The target was a MADS-box domain-containing protein from Pentapetalae.

Target sequence: MTRKRIEIKKIENLSARQVTFTKRRRGLIKKAHQLSTLCDAEIALIIFSSTGKLFEFSSSRSYSEESET

Starting minibinder sequence: SPEEEERNKPFLIAIIFDEDEDPENLERLKRLAMRRAIRMARRSGGARTLVLIQDMDGKPFQSMLIEGNNITYRPAQ

The two are predicted to dock like this:
Amino acid sequence: MTRKRIEIKKIENLSARQVTFTKRRRGLIKKAHQLSTLCDAEIALIIFSSTGKLFEFSSSRSYSEESET
Amino acid sequence: SPEEEERNKPFLIAIIFDEDEDPENLERLKRLAMRRAIRMARRSGGARTLVLIQDMDGKPFQSMLIEGNNITYRPAQ
């Protein structure tokens, strides 16, 4: 009983943390786009999640798409 | 040349960590992120590049300035 309740709370906390992280990441991308336009600067984000997963974004540049062919 | 200066607009790279990282893993990820940021700065044509290292709440704890092959490190405070 106690182990099941602790495991359920941990799963709920992990899900809420993932939702918060996703919302914050999307907000950072929006701010990066706004700042890039305001300051006429290129902006990139390198974001690591709590599990070490890498997310990479650029406001005005696609390095791999231009070098495809 | 003025045309090269106009092509090399400033570049800002934000490296952002979720705060629940194990300290040893955080140092490893920080090194990986800094190497990747240097590669991104070089691919931008040598633009003056400011790299900010911060948490998800935007609290900075390190920065570096990349100017060609020169890298200057500073704590955030």

All structures and binding outcomes described here were computed, not measured.

The first candidate, R43Y, lowered predicted binding relative to the starting design. Arg43, in the binder's second helix, had only grazed target Arg61 and Tyr63. With tyrosine there, the binder could not be placed reliably on the target, a result that such light contacts did not explain.

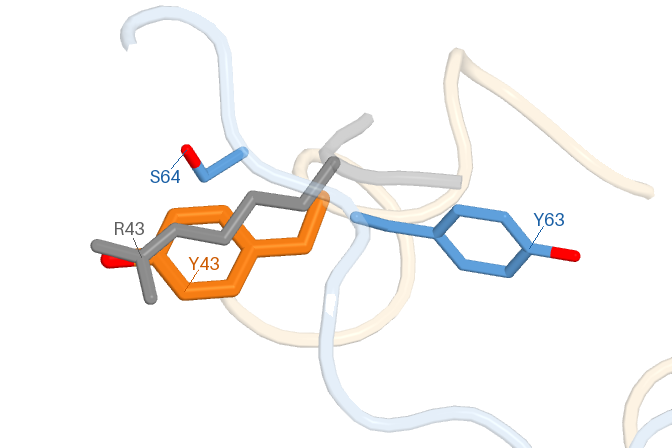
R43Y, with the old side chain in gray, the new one in orange, and target Tyr63 and Ser64 in blue. Here and below, any dashes link polar atoms that lie close in one sampled model; the text counts only contacts that most of the models share.

With M56W in place, the binder was predicted to underperform the starting design. Its loop residue Met56 had rested against Phe21, Arg24 and Leu28 on a target helix, and the variant had no dependable pose. A flexible methionine probably fitted this surface in a way that a large, rigid ring could not.

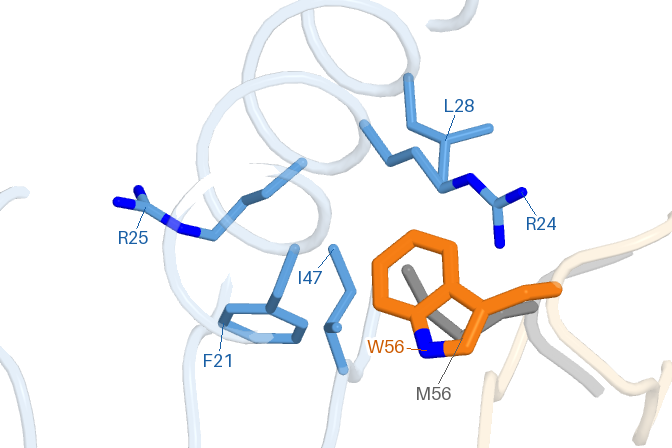
M56W beside target Phe21, Arg24, Arg25, Leu28 and Ile47.

When K9D was introduced, modelled binding weakened. Lys9, in the loop before the binder's first strand, had formed a salt bridge with target Asp40. No trustworthy complex emerged for the variant, but reversing the charge likely turned that attraction into repulsion.

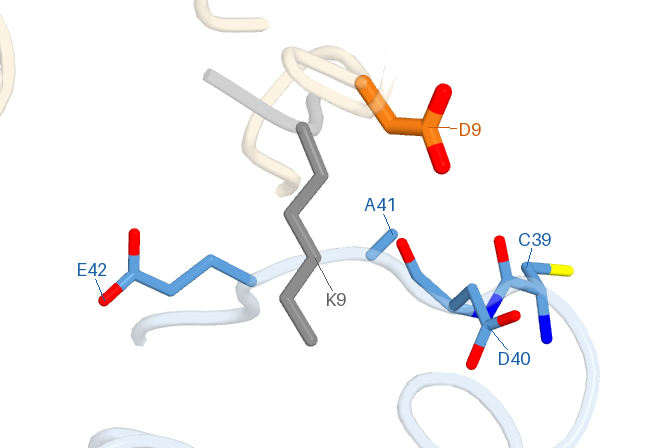
K9D near target Cys39, Asp40, Ala41 and Glu42.

Candidate D57T showed a loss in predicted affinity, so the starting sequence remained the best design so far. Binder loop residue Asp57 had made a salt bridge with target Arg24, which neutral threonine could not reproduce. The variant's placement was uncertain, leaving it unclear whether the missing charge or something particular to threonine was responsible.

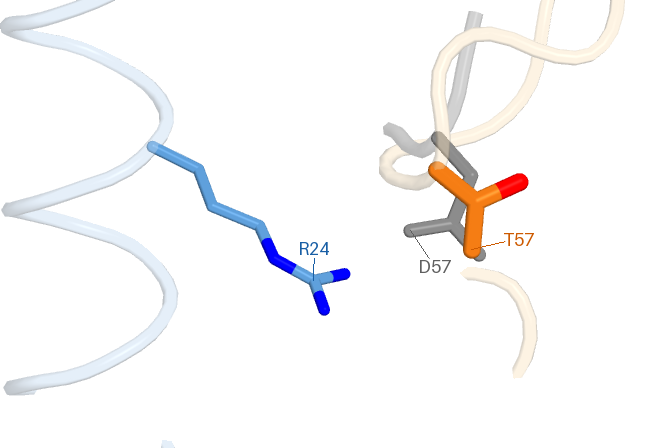
D57T next to target Arg24.

The replacement D20I greatly improved predicted affinity and was carried forward. In the loop after the binder's first strand, Asp20 had formed a salt bridge with target Arg17, whereas Ile20 lay against target Ser50. Binder Asp18 gained contact with target Phe21 and now paired with Arg17 itself, while binder Arg43 came near the like-charged target Arg61. Removing one of two nearby acidic side chains may have let the loop settle more snugly.

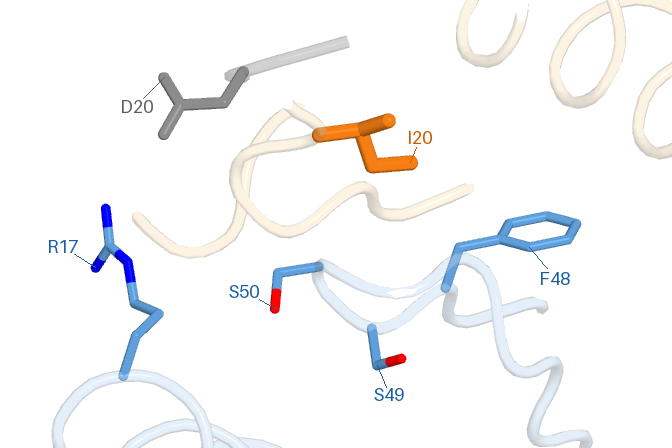
D20I among target Arg17, Phe48, Ser49 and Ser50.

Adding D18L to that design sent predicted binding sharply down. Besides pairing with target Arg17, the binder's Asp18 had touched Phe21, Ser49 and Ser50 and shared a backbone hydrogen bond with Phe48. Leucine merely leaned on Phe48, and the binder shifted, pulling its Lys9 away from target Asp40 and Ala41 and rearranging the backbone bonds to target Glu42. The aspartate therefore seemed to anchor the loop and help keep the preceding strand aligned.

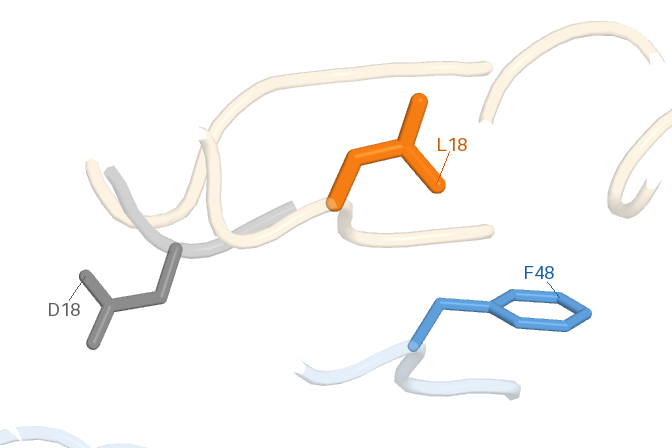
D18L and target Phe48, with the old binder laid onto the new pose.

With G46K added, the binder outperformed the best design so far in the predictions, and the replacement was kept alongside D20I. Binder loop residue Gly46 had made no lasting contact, but lysine reached target Glu42 to form a salt bridge, the likely source of the gain. Among other changes, binder Met56 gained a backbone hydrogen bond to target Arg24, and binder Arg43 no longer sat close to target Arg61, although binder Glu6 approached the like-charged Glu42.

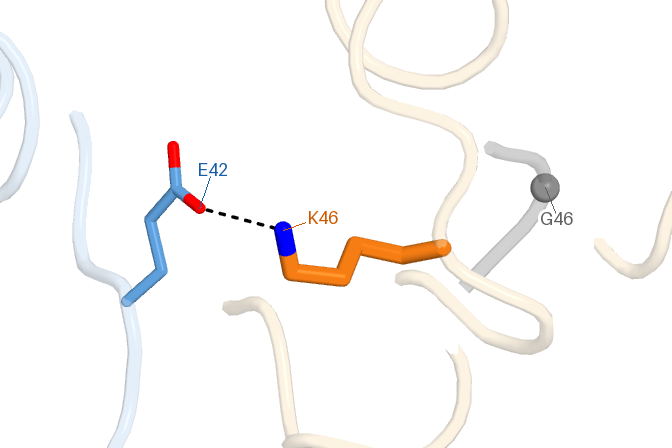
G46K beside target Glu42.

Introducing F11P weakened computed binding. Phe11, in the binder's first strand, had lain against target Glu42 and Ala44, while proline only brushed target Glu42 and Tyr63. Neighbouring binder Pro10 also lost its backbone hydrogen bond with Glu42. Proline's constrained backbone is a poor fit for strands, so it probably disturbed the pairing as well as removing the aromatic surface.

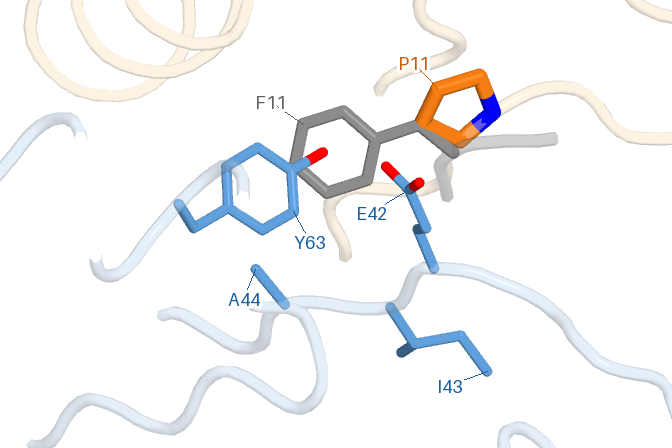
F11P with target Glu42, Ile43, Ala44 and Tyr63.

Candidate A33G showed essentially no change in predicted affinity and was not kept. Ala33, in the binder's second helix, had sat against target Phe48, and glycine made only faint contact with target Ile46 and Phe48. Binder Arg36 lost contact with Ile46, but binder Ile15 gained contact with Phe48, perhaps compensating.

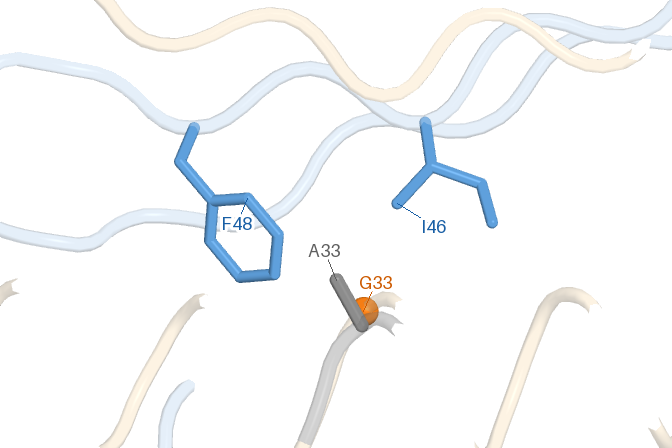
A33G facing target Ile46 and Phe48.

The replacement N25F left expected affinity about where it was and was set aside. Asn25, also in the binder's second helix, had no consistent partner, whereas phenylalanine reached target Thr51 and Gly52. These small residues may have offered too little nonpolar surface to reward an aromatic ring.

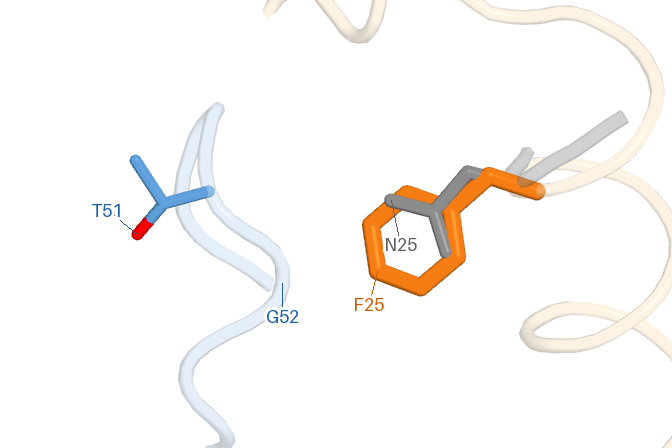
N25F near target Thr51 and Gly52.

For D57L, predicted binding stayed put, and the aspartate was retained. Leucine reduced the binder's salt bridge with target Arg24 to a glancing contact, and binder Met56 lost its backbone hydrogen bond to the same arginine. Neither interaction appeared essential in a design carrying D20I and G46K.

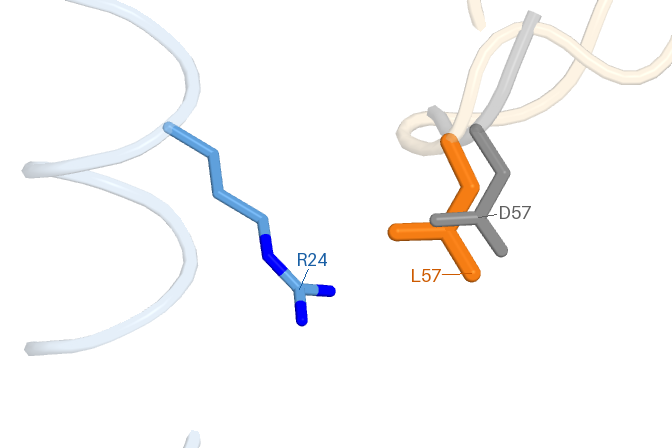
D57L next to target Arg24.

With I15L in place, the binder was predicted to match the best design so far, which stayed unchanged. Both isomers rested on target Ile46 from the binder's first strand. Binder Ile13 lost contact with Ile46 and binder Met56 its hydrogen bond to target Arg24, but similar hydrophobic bulk at position 15 apparently sufficed.

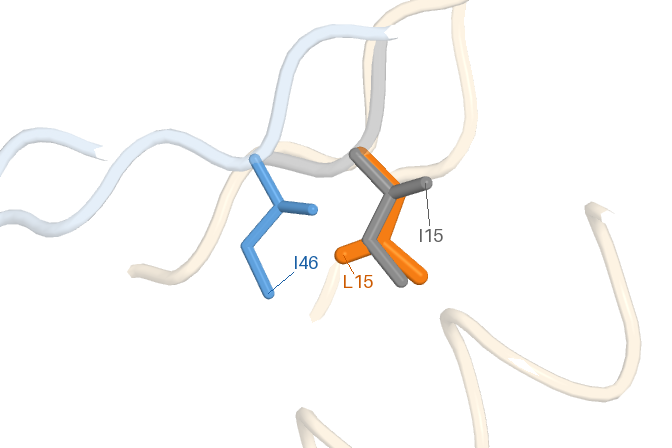
I15L beside target Ile46.

When M56D was introduced, modelled binding weakened greatly. Aspartate kept none of the binder methionine's contacts with target Phe21, Arg24 and Leu28. Binder Asp57 lost its salt bridge to Arg24, which paired with binder Asp18 instead, and binder Ile20 left target Ser50. Together with M56W, this suggested that the patch needed a side chain that was both nonpolar and suitably shaped.

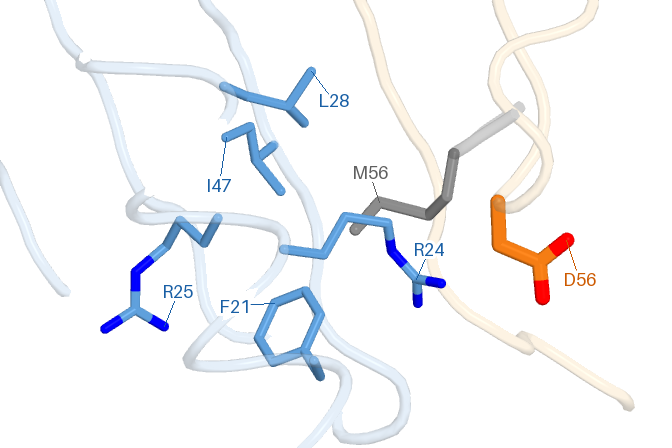
M56D with target Phe21, Arg24, Arg25, Leu28 and Ile47.

Candidate A33E gave no clear change in computed affinity and was not adopted. Glutamate touched target Ile46 as well as Phe48, while binder Ile13 and Arg36 lost contact with Ile46 and binder Phe11 with target Ala44. Since glycine had also been tolerated, the side chain at this helix position seemed to matter little.

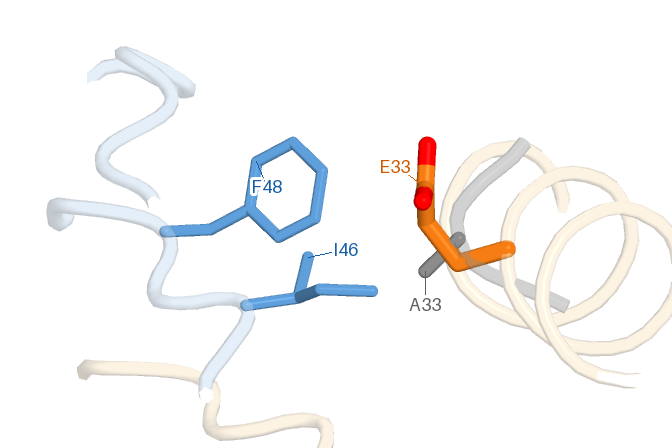
A33E facing target Ile46 and Phe48.

The replacement M40Y left predicted affinity much as it was, so methionine stayed. From the binder's second helix, tyrosine preserved the contact with target Ile46 and added packing and a hydrogen bond with target Glu56. The new bond may only have repaid the cost of displacing water from the polar groups.

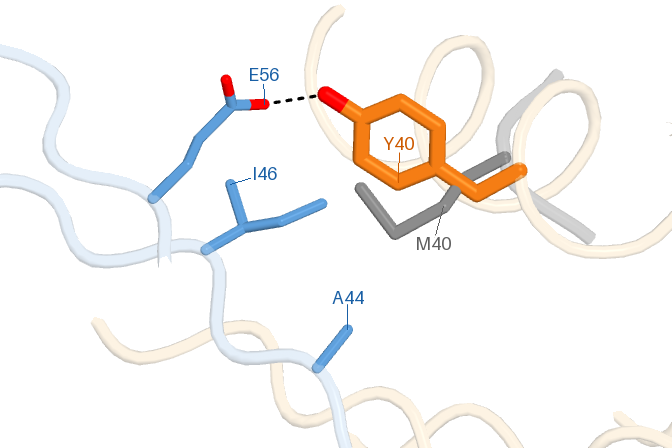
M40Y near target Ala44, Ile46 and Glu56.

For D57W, expected binding held level, and the best design so far stood. Tryptophan only skimmed target Arg24, where the binder's aspartate had formed a salt bridge. As with leucine, the charge looked dispensable, so the earlier loss with threonine may have reflected that residue or the weaker predicted starting complex.

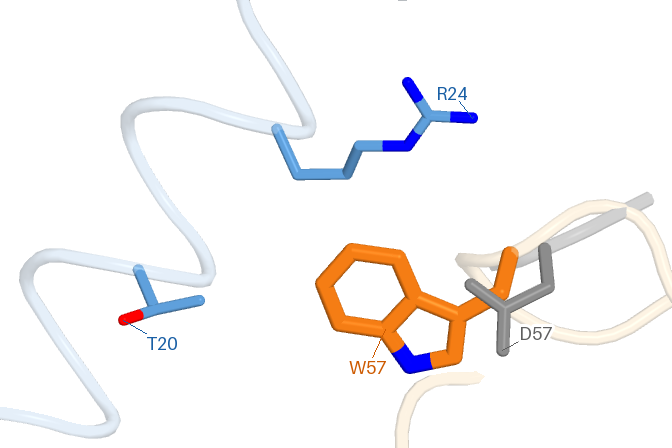
D57W beside target Thr20 and Arg24.

With A37L in place, the binder was predicted to underperform the best design so far. Alanine and leucine alike scarcely reached target Ile46 from the binder's second helix, but binder Ile13 lost contact with Ile46 and binder Met56 its hydrogen bond to target Arg24. The same losses had been tolerated with I15L, so the contacts did not explain the drop. Crowding within the binder was one possibility.

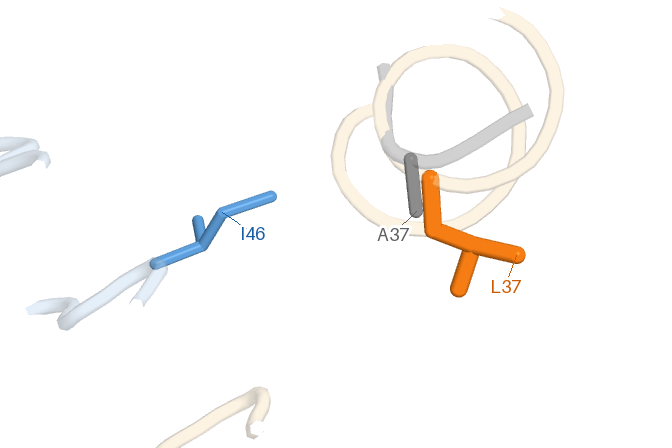
A37L next to target Ile46.

The best design overall carried D20I and G46K. It was predicted to bind far better than the start, with a confidently modelled interface.

Final sequence: SPEEEERNKPFLIAIIFDEIEDPENLERLKRLAMRRAIRMARRSGKARTLVLIQDMDGKPFQSMLIEGNNITYRPAQ

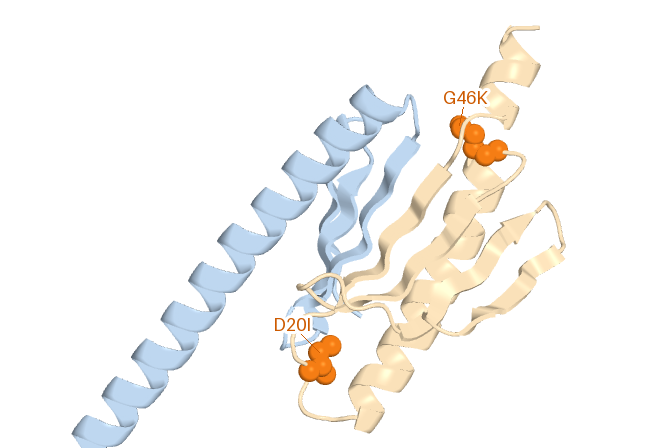
The whole final complex, with the target in pale blue, the binder in pale orange, and the D20I and G46K side chains as orange spheres.

The predictions favored a binder whose first strand paired, through the backbones of Leu12, Ala14 and Ile16, with the target strand from Glu42 to Phe48. Nonpolar binder side chains covered that strand: Phe11 met target Ala44, binder Ile13, Ile15 and Met40 met target Ile46, and binder Phe17 and Leu29 met target Phe48. Binder Arg36 added a salt bridge to target Glu56. In the binder's loops, the preferred residues were lysines at 9 and 46 for target Asp40 and Glu42, aspartate at 18, isoleucine at 20, and a flexible, nonpolar methionine at 56 against the target helix.

The replacements tried at binder positions 15, 25, 33 and 40 made little predicted difference, as did leucine or tryptophan at 57, although threonine there was unfavorable in the starting design. The predictions weighed most heavily against leucine at 18 and aspartate at 56, and also disfavored aspartate at 9, proline at 11, leucine at 37, tyrosine at 43 and tryptophan at 56.